Target: fluoroacetyl-CoA-specific thioesterase-like domain-containing protein, from the Terrabacteria group.

Target sequence: MLTPMTLTPGLRAQLLIMVEKEDTATKVGSGDVPVLATPRLLAFAEQATVQAVAGALEPGQTSVGTKVALEHLVASPVGTHVEITAELTEVAERRLVFTFTARDRQTTVATGTVERVVVDRERFLAKLSR

Starting minibinder sequence: NREQRRELRGIIRNAQRQLGRVIRQKAEAARTLGGETGALKQYRKTRQMRALESAIRAYQRELAALQ

Computed backbone of the complex, before any changes:
């Protein structure tokens, strides 16, 4: 018997990526060094936050990012494998707070927080079409 | 050294568990979609699957080189 997940602190996900040429600051346009771009690392961190709560959202719900903070500590060249772990640490009504860490083996590459807000997907999109 | 080998074996096992999870999730998603769209999704590897496979290979090579 499967028990539905609930939206509670402790939900987590891991995402492993390999830095590809298109992920570099040079290609993304955020700098001129061919290493993992900070905005791309953030996108992977957000992806991990989405995965962490995917099973706990109700049908018709999604979440949208609202605040981010991150410290990008170590450069990752193309071909580097980076593992991002995101964990839900706070739930306040529809507001979700996550912490995340990105690691290359035992080296911490980045740390940070992501906030998301749970919304009804169709209602959210309808507001944009107006 | 022994610490490095232990670290690599742990990383490899974790990556293999993640890969199994991703494969299962992908197969479930493909069945939900069904038809040609579902078949295409089952056929194509995801970016995460490719990253996990390449990491496992790279770490296994590194482990072999330490022995």
């Amino acid at each position: 018997m499967l028990t539905p997940m609930t939206l509670t602190p402790g939900l987590r996900a891991q995402l492993l990526i390999m830095v590809e040429k298109e992920d570099t600051a040079t290609k993304v346009g955020s700098g001129d060094v061919p290493v993992l771009a900070t905005p791309r690392l953030l996108a992977f961190a957000e992806q991990a936050t989405v995965q962490a709560v995917a099973g706990a959202l109700e049908p018709g719900q999604t979440s949208v990012g609202t605040k981010v903070a991150l410290e990008h500590l170590v450069a990752s060249p193309v071909g580097t494998h980076v593992e991002i772990t995101a964990e839900l640490t706070e739930v306040a009504e529809r507001r979700l707070v996550f912490t995340f860490t990105a690691r290359d083996r035992q080296t911490t590459v980045a740390t940070g927080t992501v906030e998301r807000v749970v919304v009804d997907r169709e209602r959210f999109l309808a507001k944009l079409s107006r | 050294n022994r610490e490095q080998r232990r670290e690599l074996r742990g990383i490899i096992r974790n990556a293999q568990r993640q890969l199994g999870r991703v494969i299962r999730q992908k197969a479930e998603a493909a069945r939900t979609l069904g038809g040609e769209t579902g078949a295409l999704k089952q056929y194509r590897k995801t970016r995460q699957m490719r990253a996990l496979e390449s990491a496992i290979r790279a770490y296994q090579r590194e482990l072999a080189a330490l022995q």

Every structure and binding outcome here is predicted, and none is measured.

The starting design is the first template, the best design so far against which each mutant is compared. Q18R replaces a glutamine on binder helix 1 that hydrogen-bonds to target Q14 and E83. With this replacement, the complex is predicted to stay about as strong as before, and the template is unchanged. R18 makes a salt bridge with target E83 but gives up the bond to Q14, and binder E7 leaves target Q106. The gains and losses may roughly cancel.

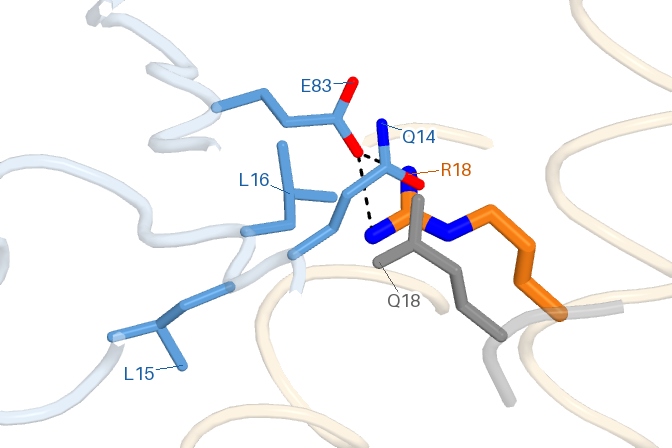
Q18R beside target Q14, L15, L16 and E83, with the old side chain gray, the new one orange and target residues blue. In every panel, a dashed line is a polar contact in that particular model; the text counts only contacts that most of the models share.

S54W replaces a serine on binder helix 2 that hydrogen-bonds to target H81. The mutant's predicted affinity is far lower than the template's, and it is dropped. No reliable pose emerges, so the new contacts are unknown. Tryptophan lacks the serine hydroxyl and may also be too large to sit against this target strand.

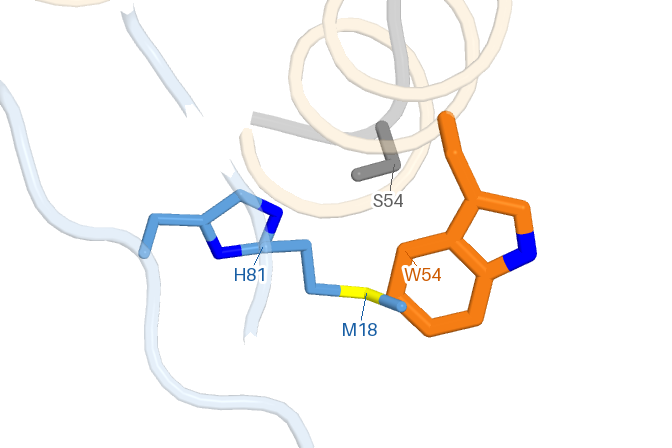
S54W with target M18 and H81.

R47G removes a helix 2 side chain that forms salt bridges with target E20 and D23, hydrogen-bonds to the M18 backbone and rests against E20 and F44, near the like charge of target R40. If the binder takes on R47G, its engagement is expected to be impaired, so R47 stays. The mutant cannot be placed with confidence. Glycine offers nothing to this acidic patch and may loosen the helix as well.

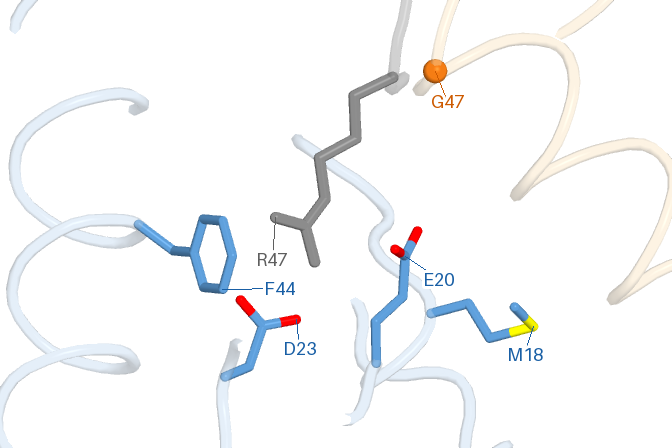
R47G with target M18, E20, D23 and F44.

R47V puts a short, branched hydrophobe in place of the same arginine, the partner of target M18, E20, D23 and F44. Owing to R47V, the modelled complex weakens greatly, and the template stands. The binding geometry is uncertain. Valine can supply neither the charge nor the side-chain hydrogen bond, and its modest nonpolar surface apparently cannot compensate.

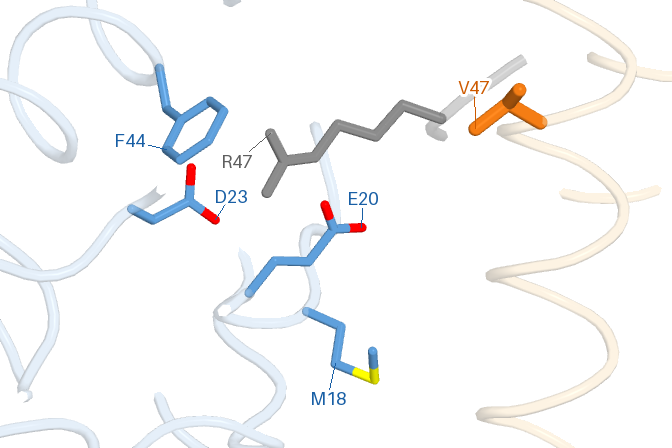
R47V laid onto the template's pose, with target M18, E20, D23 and F44.

S54Y exchanges the serine bonded to target H81 for tyrosine. Computed affinity appears far lower than the template's, and the mutant is set aside. There is no trustworthy pose to inspect. Tyrosine keeps a hydroxyl, but carries it at the end of a ring, probably too far out to stand in for that of serine.

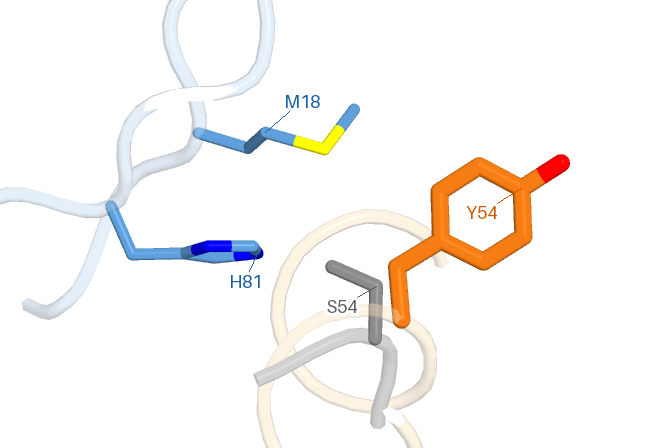
S54Y with target M18 and H81.

R50Y changes a helix 2 arginine that only grazes target E20. If the binder adopts it, engagement is predicted to be severely impaired, so R50 is retained. The mutant has no dependable placement, and the faint original contact does not explain so large a loss. A positive charge near the target's acidic patch may matter even without close contact.

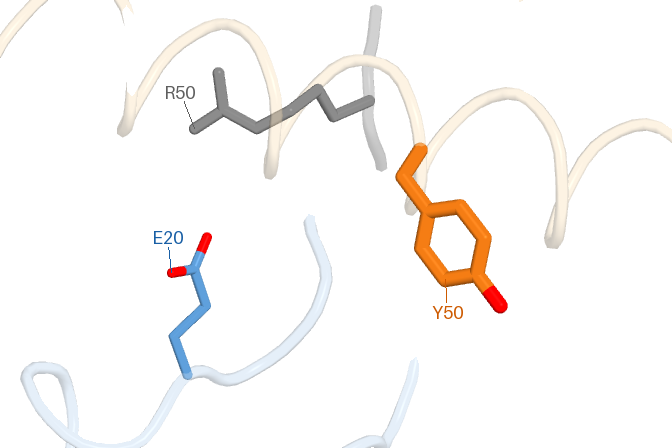
R50Y with target E20.

A55R lengthens a helix 2 alanine that lies against target H81 and hydrogen-bonds to it through the binder backbone. Owing to A55R, the predicted complex weakens, and alanine stays. Where the arginine would sit is unresolved. A backbone bond implies a close approach, which may leave little room for a long side chain.

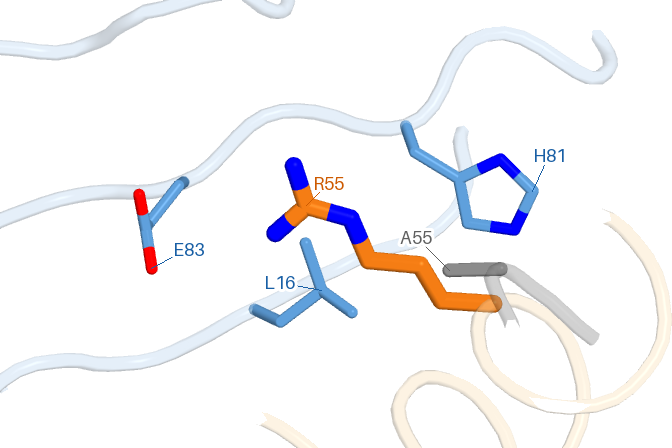
A55R with target L16, H81 and E83.

R44Q replaces a helix 2 arginine that has no lasting contact with the target. Compared with the template, this mutant has a far higher predicted affinity, and it becomes the new template. Q44 packs against Q47 on a target helix, and binder A51 gains contact with target M18, while binder E7 loses target Q106. A shorter, neutral side chain plausibly lets helix 2 settle more snugly.

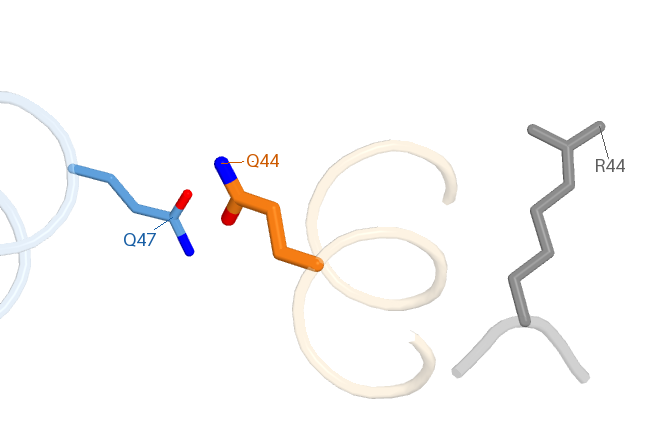
R44Q with target Q47, the old binder laid onto the new pose.

A51W enlarges a helix 2 alanine that nestles against target L16, I17 and M18 and makes a backbone hydrogen bond to target H81. If the binder takes on A51W, its modelled engagement is badly impaired, and the replacement is rejected. No convincing pose is found. The methyl group seems to fill the available space, so an indole would probably push the helix off the strand.

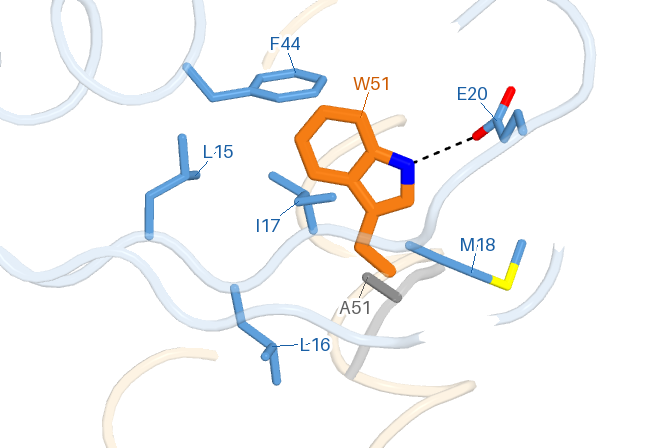
A51W with target L15, L16, I17, M18, E20 and F44.

S54A removes just the hydroxyl from the serine that bonds to target H81. Owing to S54A, the computed complex weakens sharply, so serine is kept. A54 only brushes target M18 and H81, and binder Q18 loses its hydrogen bond to target E83. Bulk alone therefore cannot account for the results at position 54. The likelier common cause is loss of a well-placed hydroxyl.

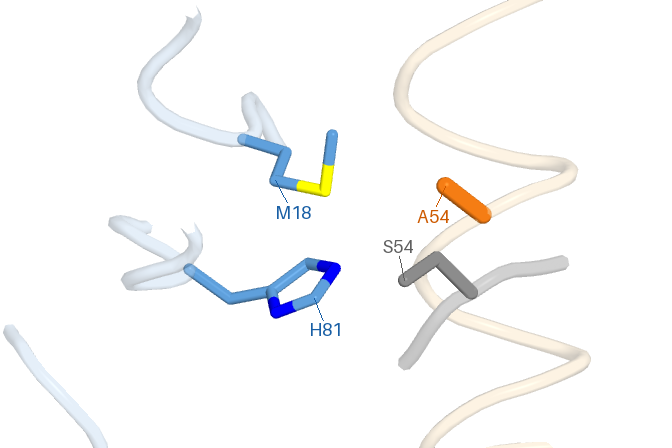
S54A with target M18 and H81.

A51I/A55Y changes both the alanine against target L16, I17 and M18 and the alanine against target H81, each also bonded to H81 through its backbone. Predicted affinity is far below the template's, and neither replacement is carried forward. The arrangement of the complex is unclear. Crowding would fit the earlier single mutants at these positions, though the loss cannot be assigned to either replacement.

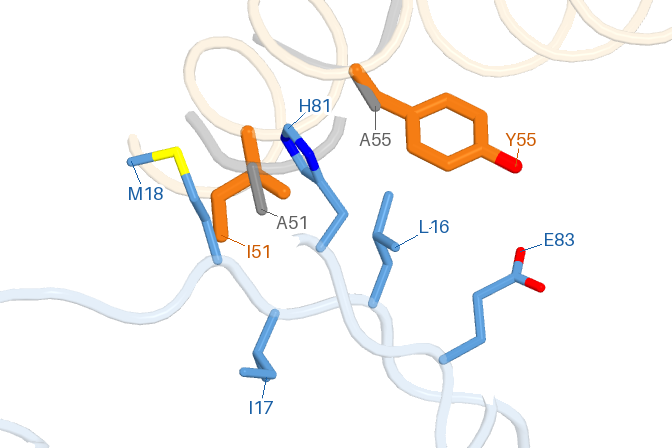
A51I/A55Y with target L16, I17, M18, H81 and E83.

Q44M swaps the glutamine resting on target Q47 for a nonpolar side chain of similar length. If the binder carries Q44M, its engagement is expected to suffer, and Q44 remains. Methionine still lies against target Q47, so the contacts do not explain the difference. A polar amide may simply be a better neighbor for the target's glutamine.

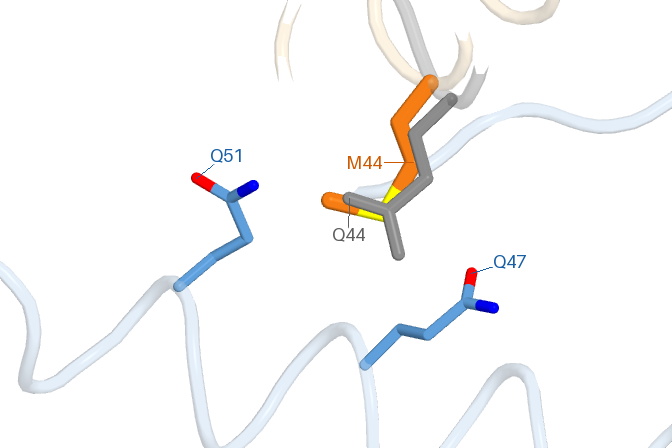
Q44M with target Q47 and Q51.

T32S/Q44R alters a helix 1 threonine with no persistent target contact and returns the glutamine beside target Q47 to arginine. Owing to this pair, the modelled complex weakens greatly, and the template holds. Neither new residue engages the target steadily, although binder N14 gains a hydrogen bond to target Q14. The earlier R44Q result points to position 44 as the probable cause, but T32S is not examined alone.

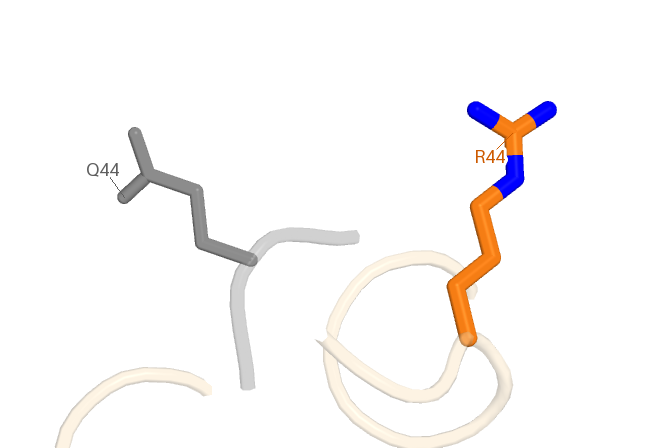
Q44R, with the old binder laid onto the new pose and no target residue near enough to draw.

R47M puts a long, uncharged side chain where arginine pairs with target E20 and D23, bonds to the M18 backbone and touches F44. The mutant's computed affinity is far lower than the template's, and it is discarded. Its pose cannot be trusted. Since methionine falls short as glycine and valine do, the site probably needs the charge and hydrogen-bond donors of arginine as well as its reach.

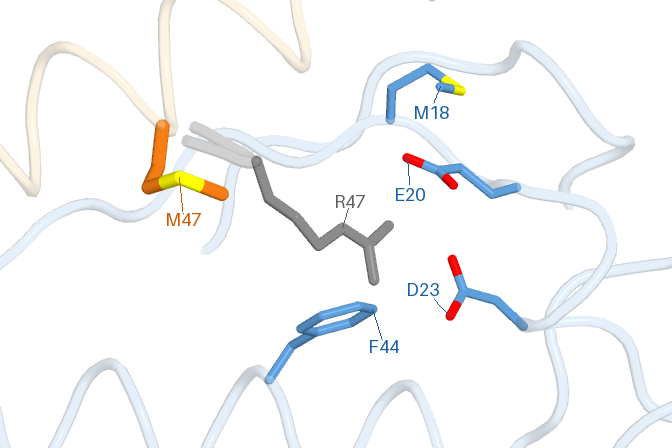
R47M with target M18, E20, D23 and F44.

Q48E gives a negative charge to the helix 2 residue lying against target L15. If the binder takes on Q48E, its engagement is predicted to be enhanced, and this mutant becomes the template. E48 keeps the same packing with no new partner, leaving the gain unexplained by contacts. One possibility is that glutamate offsets some positive charge on this arginine-rich binder while preserving the shape of glutamine.

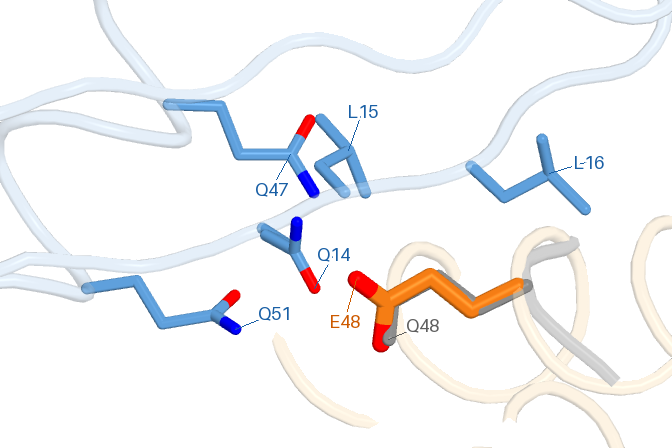
Q48E with target Q14, L15, L16, Q47 and Q51.

S54F places a nonpolar ring where serine hydrogen-bonds to target H81. Owing to S54F, the predicted complex is much weaker, and the template is kept. F54 packs against target M18, but the serine's bond is gone, as are the backbone bond from binder A55 to target H81 and the contact of binder E48 with target L15. The ring seems to gain its packing at the cost of unseating the helix.

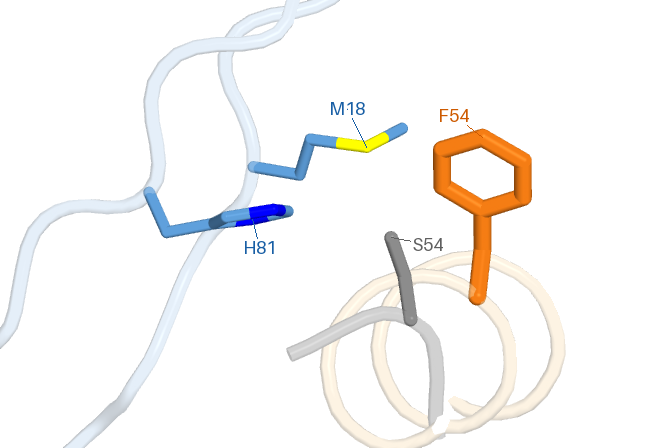
S54F with target M18 and H81.

Q18R/T37R replaces the helix 1 glutamine, here hydrogen-bonded to target Q14, and a helix 2 threonine with no regular target contact. Predicted affinity is higher than the template's, and both replacements are carried forward. R18 forms a salt bridge with target E83, R37 lies against target R121 despite their like charges, and binder R50 gains a salt bridge with target E20. Q18R alone makes little difference in the starting design, which hints at a role for T37R. The template has since changed, however, so the credit stays with the pair.

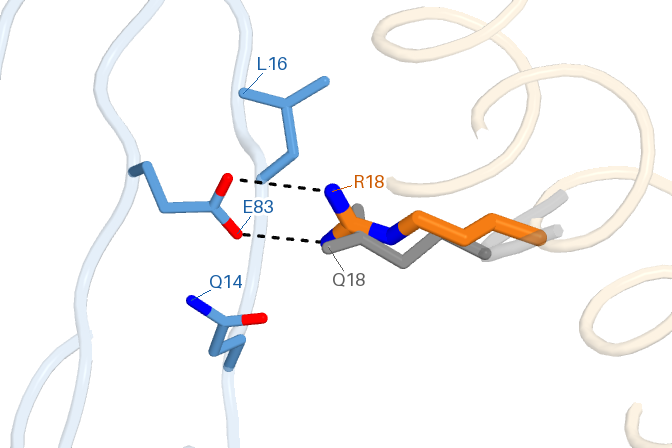
Q18R in the double mutant, with target Q14, L16 and E83.

A15L enlarges a helix 1 alanine that makes no sustained contact with the target. If the binder adopts A15L, its engagement is expected to improve, and the mutant becomes the template. Binder L15 only skims target L16, while binder Y59 now hydrogen-bonds to and packs against target R105. The benefit may be indirect, with leucine adjusting how the binder's helices sit together.

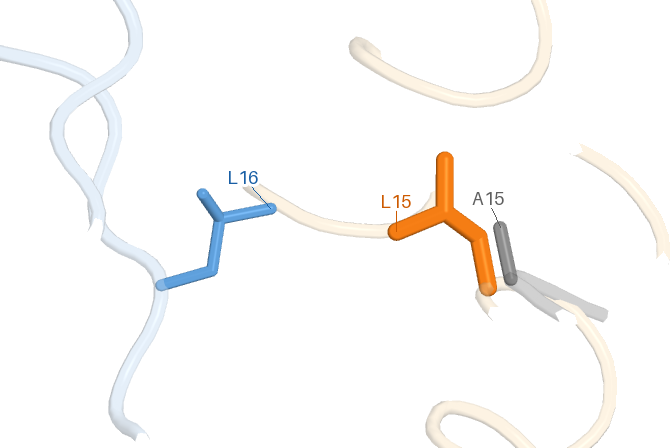
A15L with target L16.

The best design overall is A15L/Q18R/T37R/R44Q/Q48E, which has a confidently modelled interface and is predicted to bind far better than the start.

Final sequence: NREQRRELRGIIRNLQRRLGRVIRQKAEAARTLGGERGALKQYQKTREMRALESAIRAYQRELAALQ

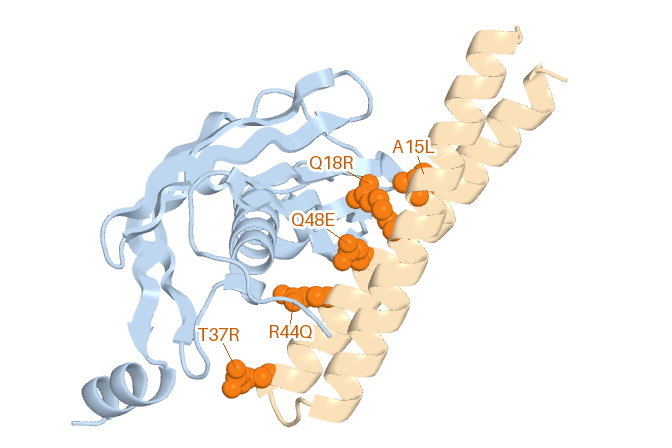
The whole final complex, with the target pale blue, the binder pale orange and side chains that differ from the start as orange spheres.

The predictions favor a binder whose helix 2 lies close along target L15 to M18 and H81. That fit calls for alanine at binder positions 51 and 55, and for serine at 54 to hydrogen-bond with target H81. Arginine is favored at binder 47, where it reaches the target's M18 backbone and acidic E20, E22 and D23, and at binder 50, beside target E20. Glutamine suits binder 44, against target Q47, better than arginine or methionine does, and glutamate is preferred to glutamine at binder 48.

Around this core, the predictions favor binder L15 and the pair R18 and R37, which meet target E83 and R121 respectively. Binder Y43 bonds to target E22, binder L52 covers target L16, and binder Y59 and E62 hold target R105, though no mutant tests these positions. The changes predicted to hurt are added bulk at binder 51 or 55, an aromatic ring or loss of the hydroxyl at 54, uncharged replacements at 47, tyrosine at 50 and giving up the glutamine at 44.